# A nanobody against a cyclic nucleotide-binding protein

The target is a cyclic nucleotide-binding protein from unclassified Nitrosomonadales.

Target sequence: MDLVELFRHQVDLQTVPAGQVLFKEGERGNFMYVLMSGTAEIIIHNRVMETAVAGTIVGEMAIIDDNARSATVVAKSDCKFLPIERERFNFLVQRKPEFALHVMRVMVDRLRRTDAAL

Starting nanobody, numbered sequentially rather than by an antibody scheme: QVQLQESGGGLVQPGGSLRLSCSASGSIFSIIKMGWYRQALGKQRELVANIYSSGSTNYIDSVKGRFTISRDNAKNMVYLQMNSLKPEDTAVYFCNAIAWDGDEPFTTYPYWGQGTQVTVSS

Co-folded model of the target and the binder:
């Protein structure tokens, strides 16, 4: 699923300049994000776990289980993020269930990378 | 479709206060975010403040501490409380909403009110 193409007609993206933090591990948050342009790093316990590129989802766990942020996301270049809060997420899933399957695949891939690093 | 109606603009002395109101009607539960933009004569329209349905807010630096955006979900209203007004705040203020259309939450559209004039002069 090409999320950049799917969300190409967004008029309200959040800009995060290079070196700035989108959110920190341990924070409370009501949004997940799609990285629409730029590159970012996903950091857990001071380790870079993933480099995020356009189309990458971040912050999905806080939307799904209503817990604190499990990672820090830092812009490596100037980034534009699409914020998606819980109500919109629920409606996107209702209208396009493949979106939910995509989010689940992202979570499975991240879980498998974490298991492989143990 | 979302329709927006502003009110509360006017003429005020420097240091004074105004409260702008914006009512939303139509497909209101498709609204992701509402906000206020302003356009001074001969300048481009600029963001002033946003509020998401979650209650999260964002302000431009020049209005932080002076302006407060709030919403009343029961009335489908968004407010901009403007305190300590300066001549530089003189502009037409537009209510804005970002919403999706119909059953397609993957595409969003901006909706605009007609604008309300705010004039700050001695």

However plausible they seem, all structures and binding effects described here are predictions, not measurements.

## The binder's loops and their polar contacts

The first mutant, Asp103Val/Tyr109Phe, ranks worse than the starting design, which remains the incumbent, the best design so far. In the binder's CDR3, Asp103 lies against target Arg95 and makes a backbone hydrogen bond with it, while Tyr109 only grazes target Val11. The mutant cannot be placed reliably on the target. An acid may suit the neighborhood of Arg95 better than valine does, but either replacement could be responsible.

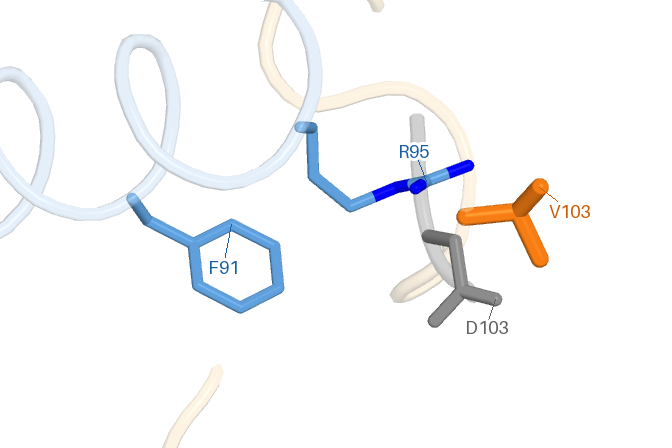
Asp103Val, overlaid on the earlier pose near target Phe91 and Arg95, with the old side chain gray, the new one orange and target residues blue. Throughout, dashed lines are the polar contacts of just the one model drawn; a bond that most other predictions lack is treated as absent in the text.

Ser53Arg/Thr108Asp is a predicted gain and becomes the incumbent. In CDR2, the hydrogen bond from Ser53 to target Glu85 gives way to a salt bridge from Arg53. In CDR3, Asp108 keeps the backbone-to-backbone hydrogen bond with target His9. It loses threonine's hydrogen bond to target Gln10, but rests against Gln10 and Val11 and bonds to the Val11 backbone. Both new polar interactions could help, and their contributions cannot be separated.

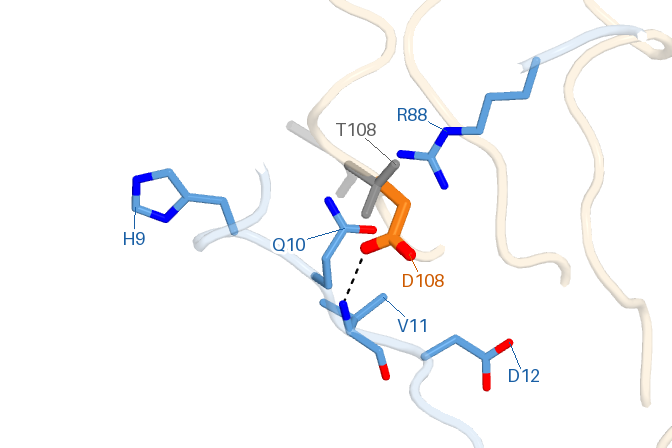
Thr108Asp beside target His9, Gln10, Val11, Asp12 and Arg88.

Phe29Asn/Asp108Tyr is predicted to be severely damaging and is dropped. Phe29, in CDR1, hardly reaches target Glu87, whereas Asp108 is closely engaged with the target loop from His9 to Val11. No dependable pose emerges for the mutant. A bulky ring probably fits poorly where a short acid bonds to the backbone, though removing Phe29 might also disturb CDR1.

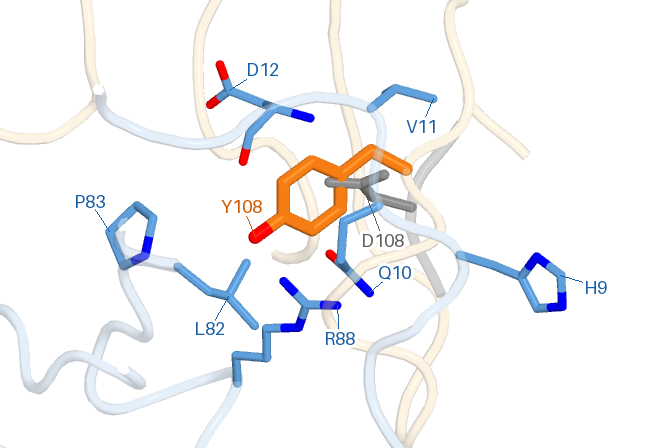
Asp108Tyr, overlaid on the earlier pose, with target His9 to Asp12, Leu82, Pro83 and Arg88.

## CDR3 at the target's hydrophobic patch

Gly102Trp/Phe106Val/Asp108Glu ranks far below the incumbent. Binder Phe106 normally sits among Leu6, Phe7, Leu92 and Lys96 of the target, a largely hydrophobic patch, while Gly102 just brushes target Phe91 and Arg95. The mutant's placement is uncertain, so any explanation is an inference. Valine may underfill the patch, glutamate may be too long for the site of Asp108, and tryptophan may crowd the loop.

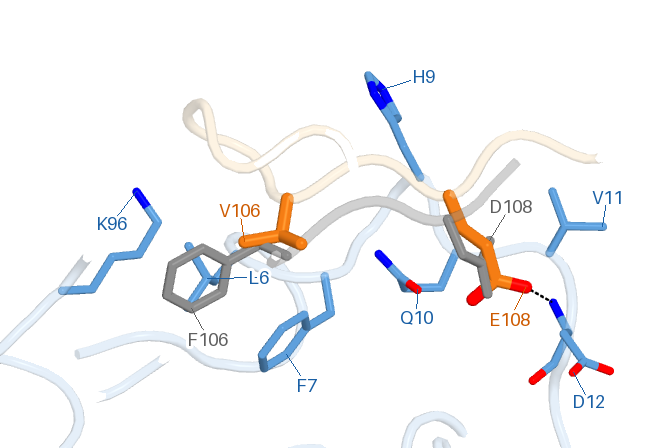
Phe106Val and Asp108Glu with target Leu6, Phe7, His9 to Asp12 and Lys96.

A large predicted loss follows from Lys33Asp/Phe106Met, and the incumbent stands. Lys33, in CDR1, forms a salt bridge with target Asp12, so an aspartate would bring two negative charges together. Methionine keeps binder position 106 hydrophobic but exchanges a flat ring for a flexible chain. Either could be costly, and there is no trustworthy pose to decide between them.

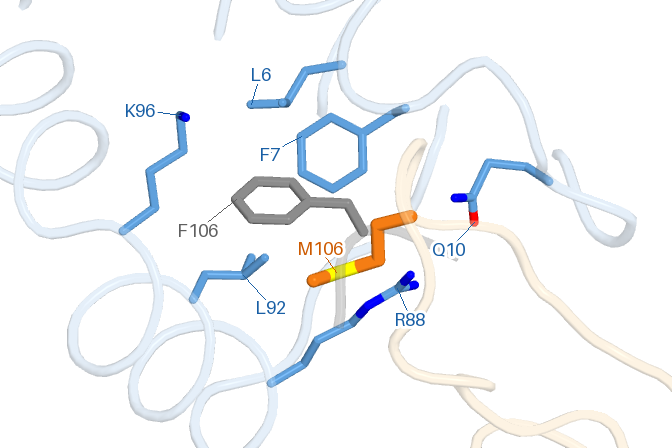
Phe106Met, overlaid on the earlier pose, among target Leu6, Phe7, Leu92 and Lys96.

Ser54Phe/Phe106Arg is computed to be strongly unfavorable and is discarded. Ser54, in CDR2, has only marginal contact with target Phe31, and the mutant again has no well-defined position. Arginine would bring a charge into the hydrophobic patch, close to target Lys96. That is a likely cause, although the added bulk at binder position 54 may contribute.

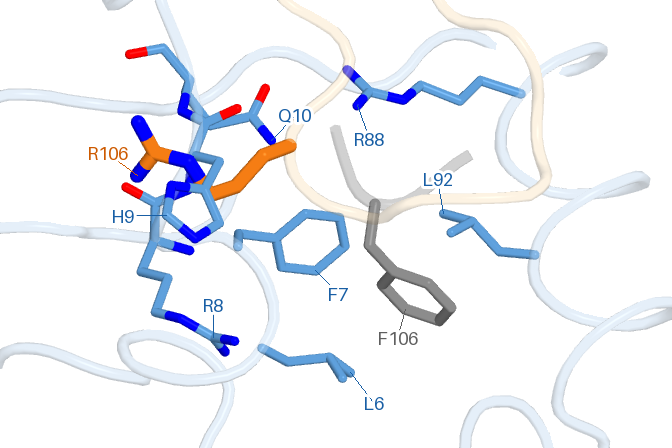
Phe106Arg, overlaid on the earlier pose, with target Leu6 to Gln10, Arg88 and Leu92.

## Around target Val11 and Phe91

Ser56Thr/Ile98Val ranks better, and both replacements are carried forward. Neither serine nor threonine at CDR2 position 56 holds a steady contact with the target at this stage. In CDR3, Val98 leans on target Val11 as Ile98 did, so the smaller branched side chain appears sufficient. The contacts do not explain the gain.

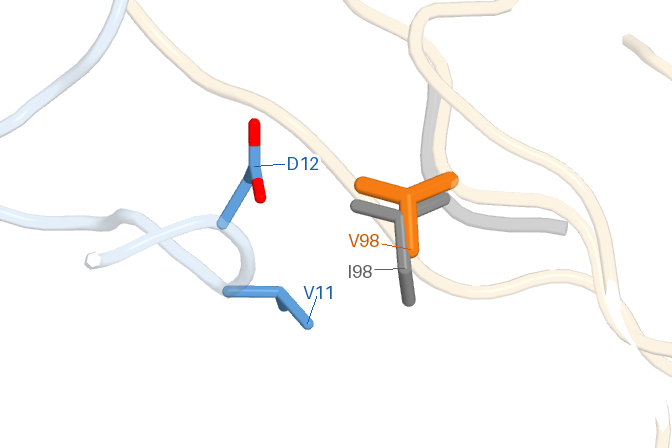
Ile98Val next to target Val11 and Asp12.

Lys33Leu/Gly102Glu is a predicted loss and is not kept. Leu33 cannot form lysine's salt bridge and scarcely meets target Asp12. Glu102 does more than glycine, lying against target Phe91 and making a backbone hydrogen bond with Arg95. Elsewhere, binder Asp108 gains a salt bridge with target Arg88 but loses a bond to the Asp12 backbone, and CDR2 loses contact with target Asn30 and Phe31. The missing Lys33 charge pair plausibly outweighs what is added.

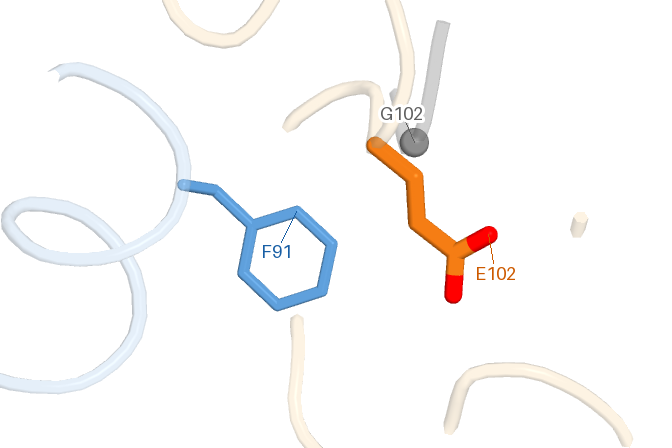
Gly102Glu beside target Phe91.

Trp100Phe/Gly102Ile/Thr107Ser, all in CDR3, is predicted to be advantageous and takes over as the incumbent. Phe100 retains tryptophan's contacts with target Arg88 and Phe91, and Ile102 settles against Phe91, which glycine hardly reached. Ser107 sits more loosely by target His9 than threonine did. The binder also gains a hydrogen bond from Ser30 to target Glu87, a contact from Phe106 to target Arg95 and a salt bridge from Asp108 to target Arg88. Better hydrophobic cover for Phe91 is a reasonable explanation, but no single replacement can be credited.

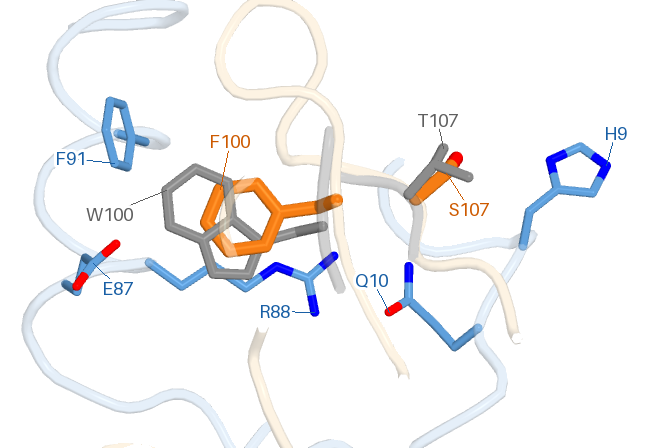
Trp100Phe and Thr107Ser with target His9, Gln10, Glu87, Arg88 and Phe91.

Val98Leu/Pro105Leu ranks far worse, leaving the incumbent in place. Binder Pro105 nestles against Phe91, Leu92 and Arg95 on the target helix and makes a backbone hydrogen bond with Arg88. Leu105 loses that bond and contacts only target Arg95 and Lys96, while Leu98 shifts from target Val11 to Asp12. Binder Ile102 also leaves Phe91. Together these changes suggest that CDR3 is displaced, perhaps because proline's ring was holding its shape.

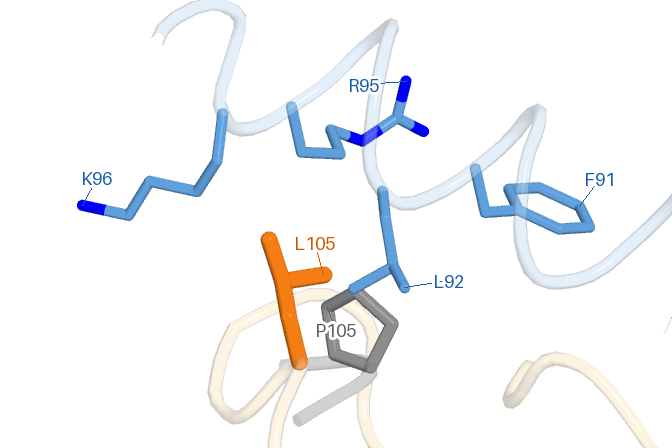
Pro105Leu with target Phe91, Leu92, Arg95 and Lys96.

## CDR1 and CDR2 at the acidic surface

Arg53Tyr/Ser54Leu/Phe106Leu is computed to be highly unfavorable and is set aside. In the incumbent, Arg53 now pairs with target Glu87, and Ser54 touches target Asn30 and hydrogen-bonds to Glu85. The replacements remove that positive charge and that serine hydroxyl, along with the aromatic ring in the hydrophobic patch. The mutant has no reliable pose, and any of these changes could matter.

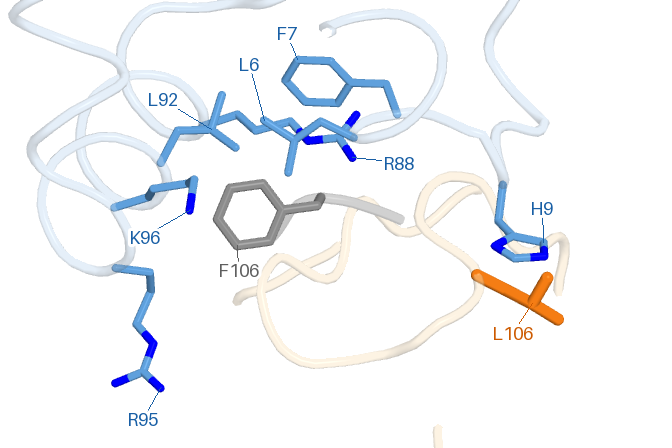
Phe106Leu, overlaid on the earlier pose, among target Leu6, Phe7, Leu92, Arg95 and Lys96.

Ser30Glu/Tyr52Phe ranks below the incumbent. Ser30 hydrogen-bonds to target Glu87, whereas Glu30 puts a like charge beside it, although it also reaches target Phe91. Phe52 stays against target Phe31 and Glu85 but, lacking the hydroxyl, loses tyrosine's hydrogen bond and contact with Asp12. Both replacements seem ill-suited to an acidic surface, and a new salt bridge from binder Asp103 to target Arg95 apparently does not compensate.

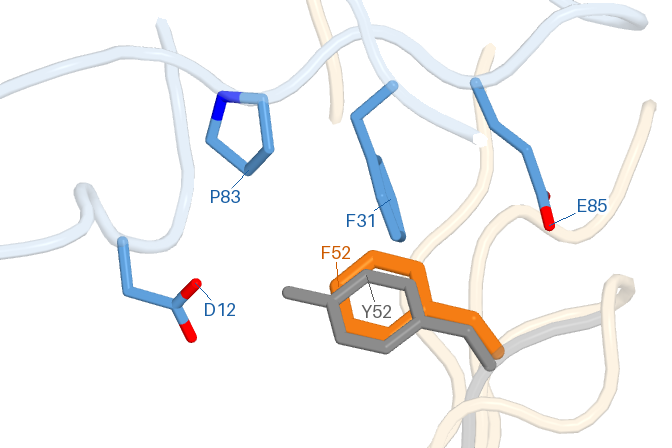
Tyr52Phe with target Asp12, Phe31, Pro83 and Glu85.

## CDR3 between the target's loop and helix

Pro105Ala/Asp108Gln is predicted to be damaging and is not adopted. Ala105 preserves the backbone hydrogen bond with target Arg88 but no longer reaches Leu92. Gln108 keeps the bonds to the backbone of target His9, Val11 and Asp12 and adds one to Gln10, yet it is neutral and loses the salt bridge with Arg88. Preserving hydrogen bonds is thus apparently not enough: the charge, the proline or both seem to count.

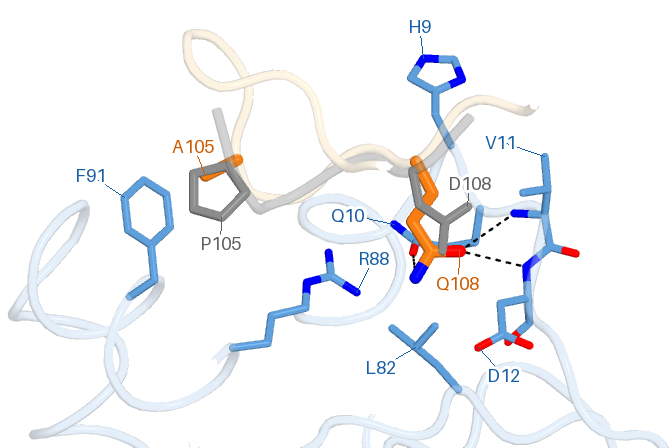
Asp108Gln and Pro105Ala with target His9 to Asp12, Leu82, Arg88 and Phe91.

Ile28Gly/Pro110Ala is computed to be favorable and becomes the incumbent. Position 28, in CDR1, has no lasting contact with the target before or after. In CDR3, Pro110 rests on target Val11, which Ala110 only skims. These contacts offer no reason for the improvement, though a change in loop flexibility is possible.

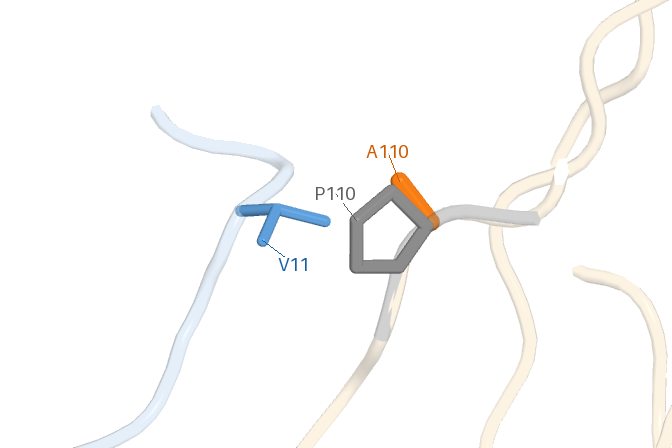
Pro110Ala beside target Val11.

Phe100Trp/Ile102Gly, which restores two starting residues, brings a large predicted loss and is rejected. Trp100 still meets target Arg88 and Phe91 and also reaches Glu87. Gly102 makes a backbone hydrogen bond with target Arg95 but gives up isoleucine's contact with Phe91. Binder Ile32 leaves target Arg88, and binder Tyr52 leaves target Phe31 and Glu85. Since new salt bridges from binder Arg53 and Asp103 do not rescue the mutant, the fit of Phe100 and Ile102, taken as a pair, appears to matter more.

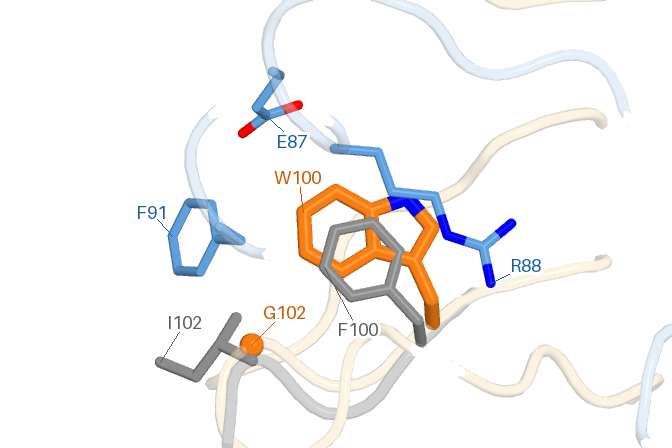
Phe100Trp and Ile102Gly with target Glu87, Arg88 and Phe91.

Ile102Phe/Asp108Met ranks far worse, so the incumbent is retained. Phe102 contacts target Phe91 just as isoleucine does. Met108 keeps the main-chain bond with target His9 and lies against Asp12 and Arg88, but the bonds to the Val11 and Asp12 backbone are gone, as is the salt bridge. Losing the carboxylate is the likelier cause, although the larger ring at binder position 102 may share the blame.

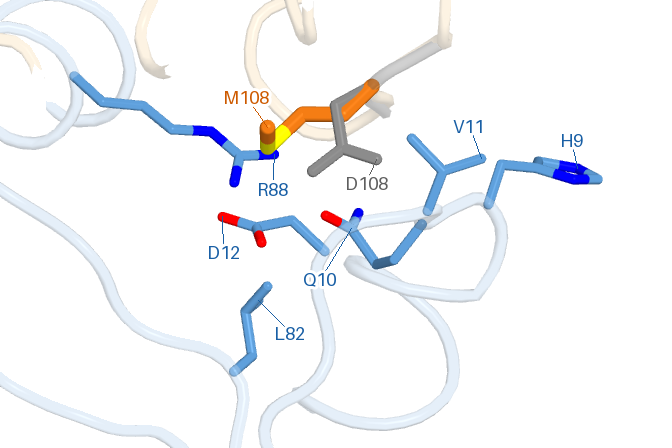
Asp108Met with target His9 to Asp12, Leu82 and Arg88.

Ile32Val/Pro105Asp/Tyr109Gln is predicted to be very damaging and is dropped. In CDR1, the shorter Val32 keeps only a trace of isoleucine's contact with target Arg88. Gln109, like tyrosine, is peripheral to target Val11. Asp105 holds none of proline's contacts with the target helix, plausibly because a carboxylate is costly to bury against Phe91 and Leu92. That is the clearest structural change, though its effect is not isolated.

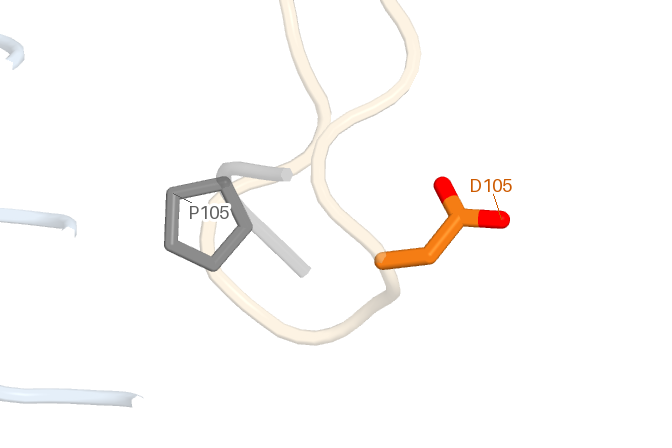
Pro105Asp, with the old binder overlaid on the new pose and no target residue near enough to be drawn.

## The whole interface

The best design is the incumbent established by Ile28Gly/Pro110Ala, which also carries Ser53Arg/Thr108Asp, Ser56Thr/Ile98Val and Trp100Phe/Gly102Ile/Thr107Ser. It ranks far better than the starting nanobody, and its interface is predicted with confidence.

Final sequence: QVQLQESGGGLVQPGGSLRLSCSASGSGFSIIKMGWYRQALGKQRELVANIYRSGTTNYIDSVKGRFTISRDNAKNMVYLQMNSLKPEDTAVYFCNAVAFDIDEPFSDYAYWGQGTQVTVSS

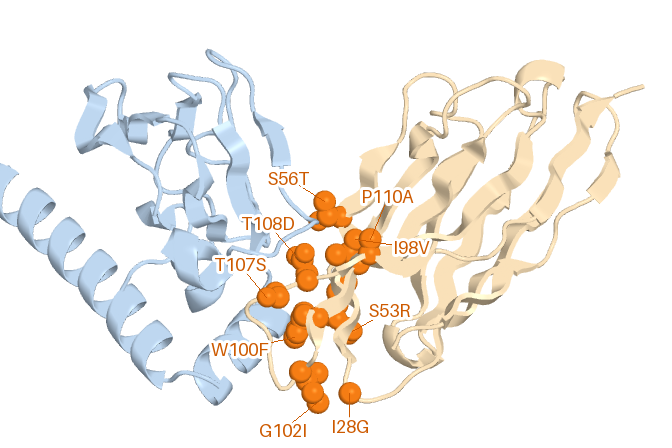
The final complex, with the target pale blue, the binder pale orange and side chains that differ from the start shown as orange spheres.

The predictions favor a binder whose CDR3 engages both the target's hydrophobic helical surface and its His9 to Asp12 loop. On the hydrophobic side, they favor Phe100 and the branched Ile102 against target Phe91, a compact Pro105 against target Phe91, Leu92 and Arg95, and an aromatic Phe106 among target Leu6, Phe7 and Leu92. At the loop they favor a short acid, Asp108, which bonds to the target backbone and pairs with Arg88, and a small hydrophobic Val98 against target Val11.

In CDR1 and CDR2, the favored residues mostly complement the target's acids. Lys33 and the hydroxyl of Tyr52 engage target Asp12, Ser54 bonds to target Glu85, and Arg53 lies against target Glu87, although it forms no salt bridge in the final model. Ile32 adds contact with target Arg88.

The predictions argue against removing the charge of binder Lys33, placing an acid beside target Glu87, returning to tryptophan and glycine at binder positions 100 and 102, or exchanging Pro105, Phe106 or Asp108, even for similar residues. Every mutant combines replacements, so these preferences are inferences, firmest at binder positions 105, 106 and 108, where several different replacements all accompany a predicted loss.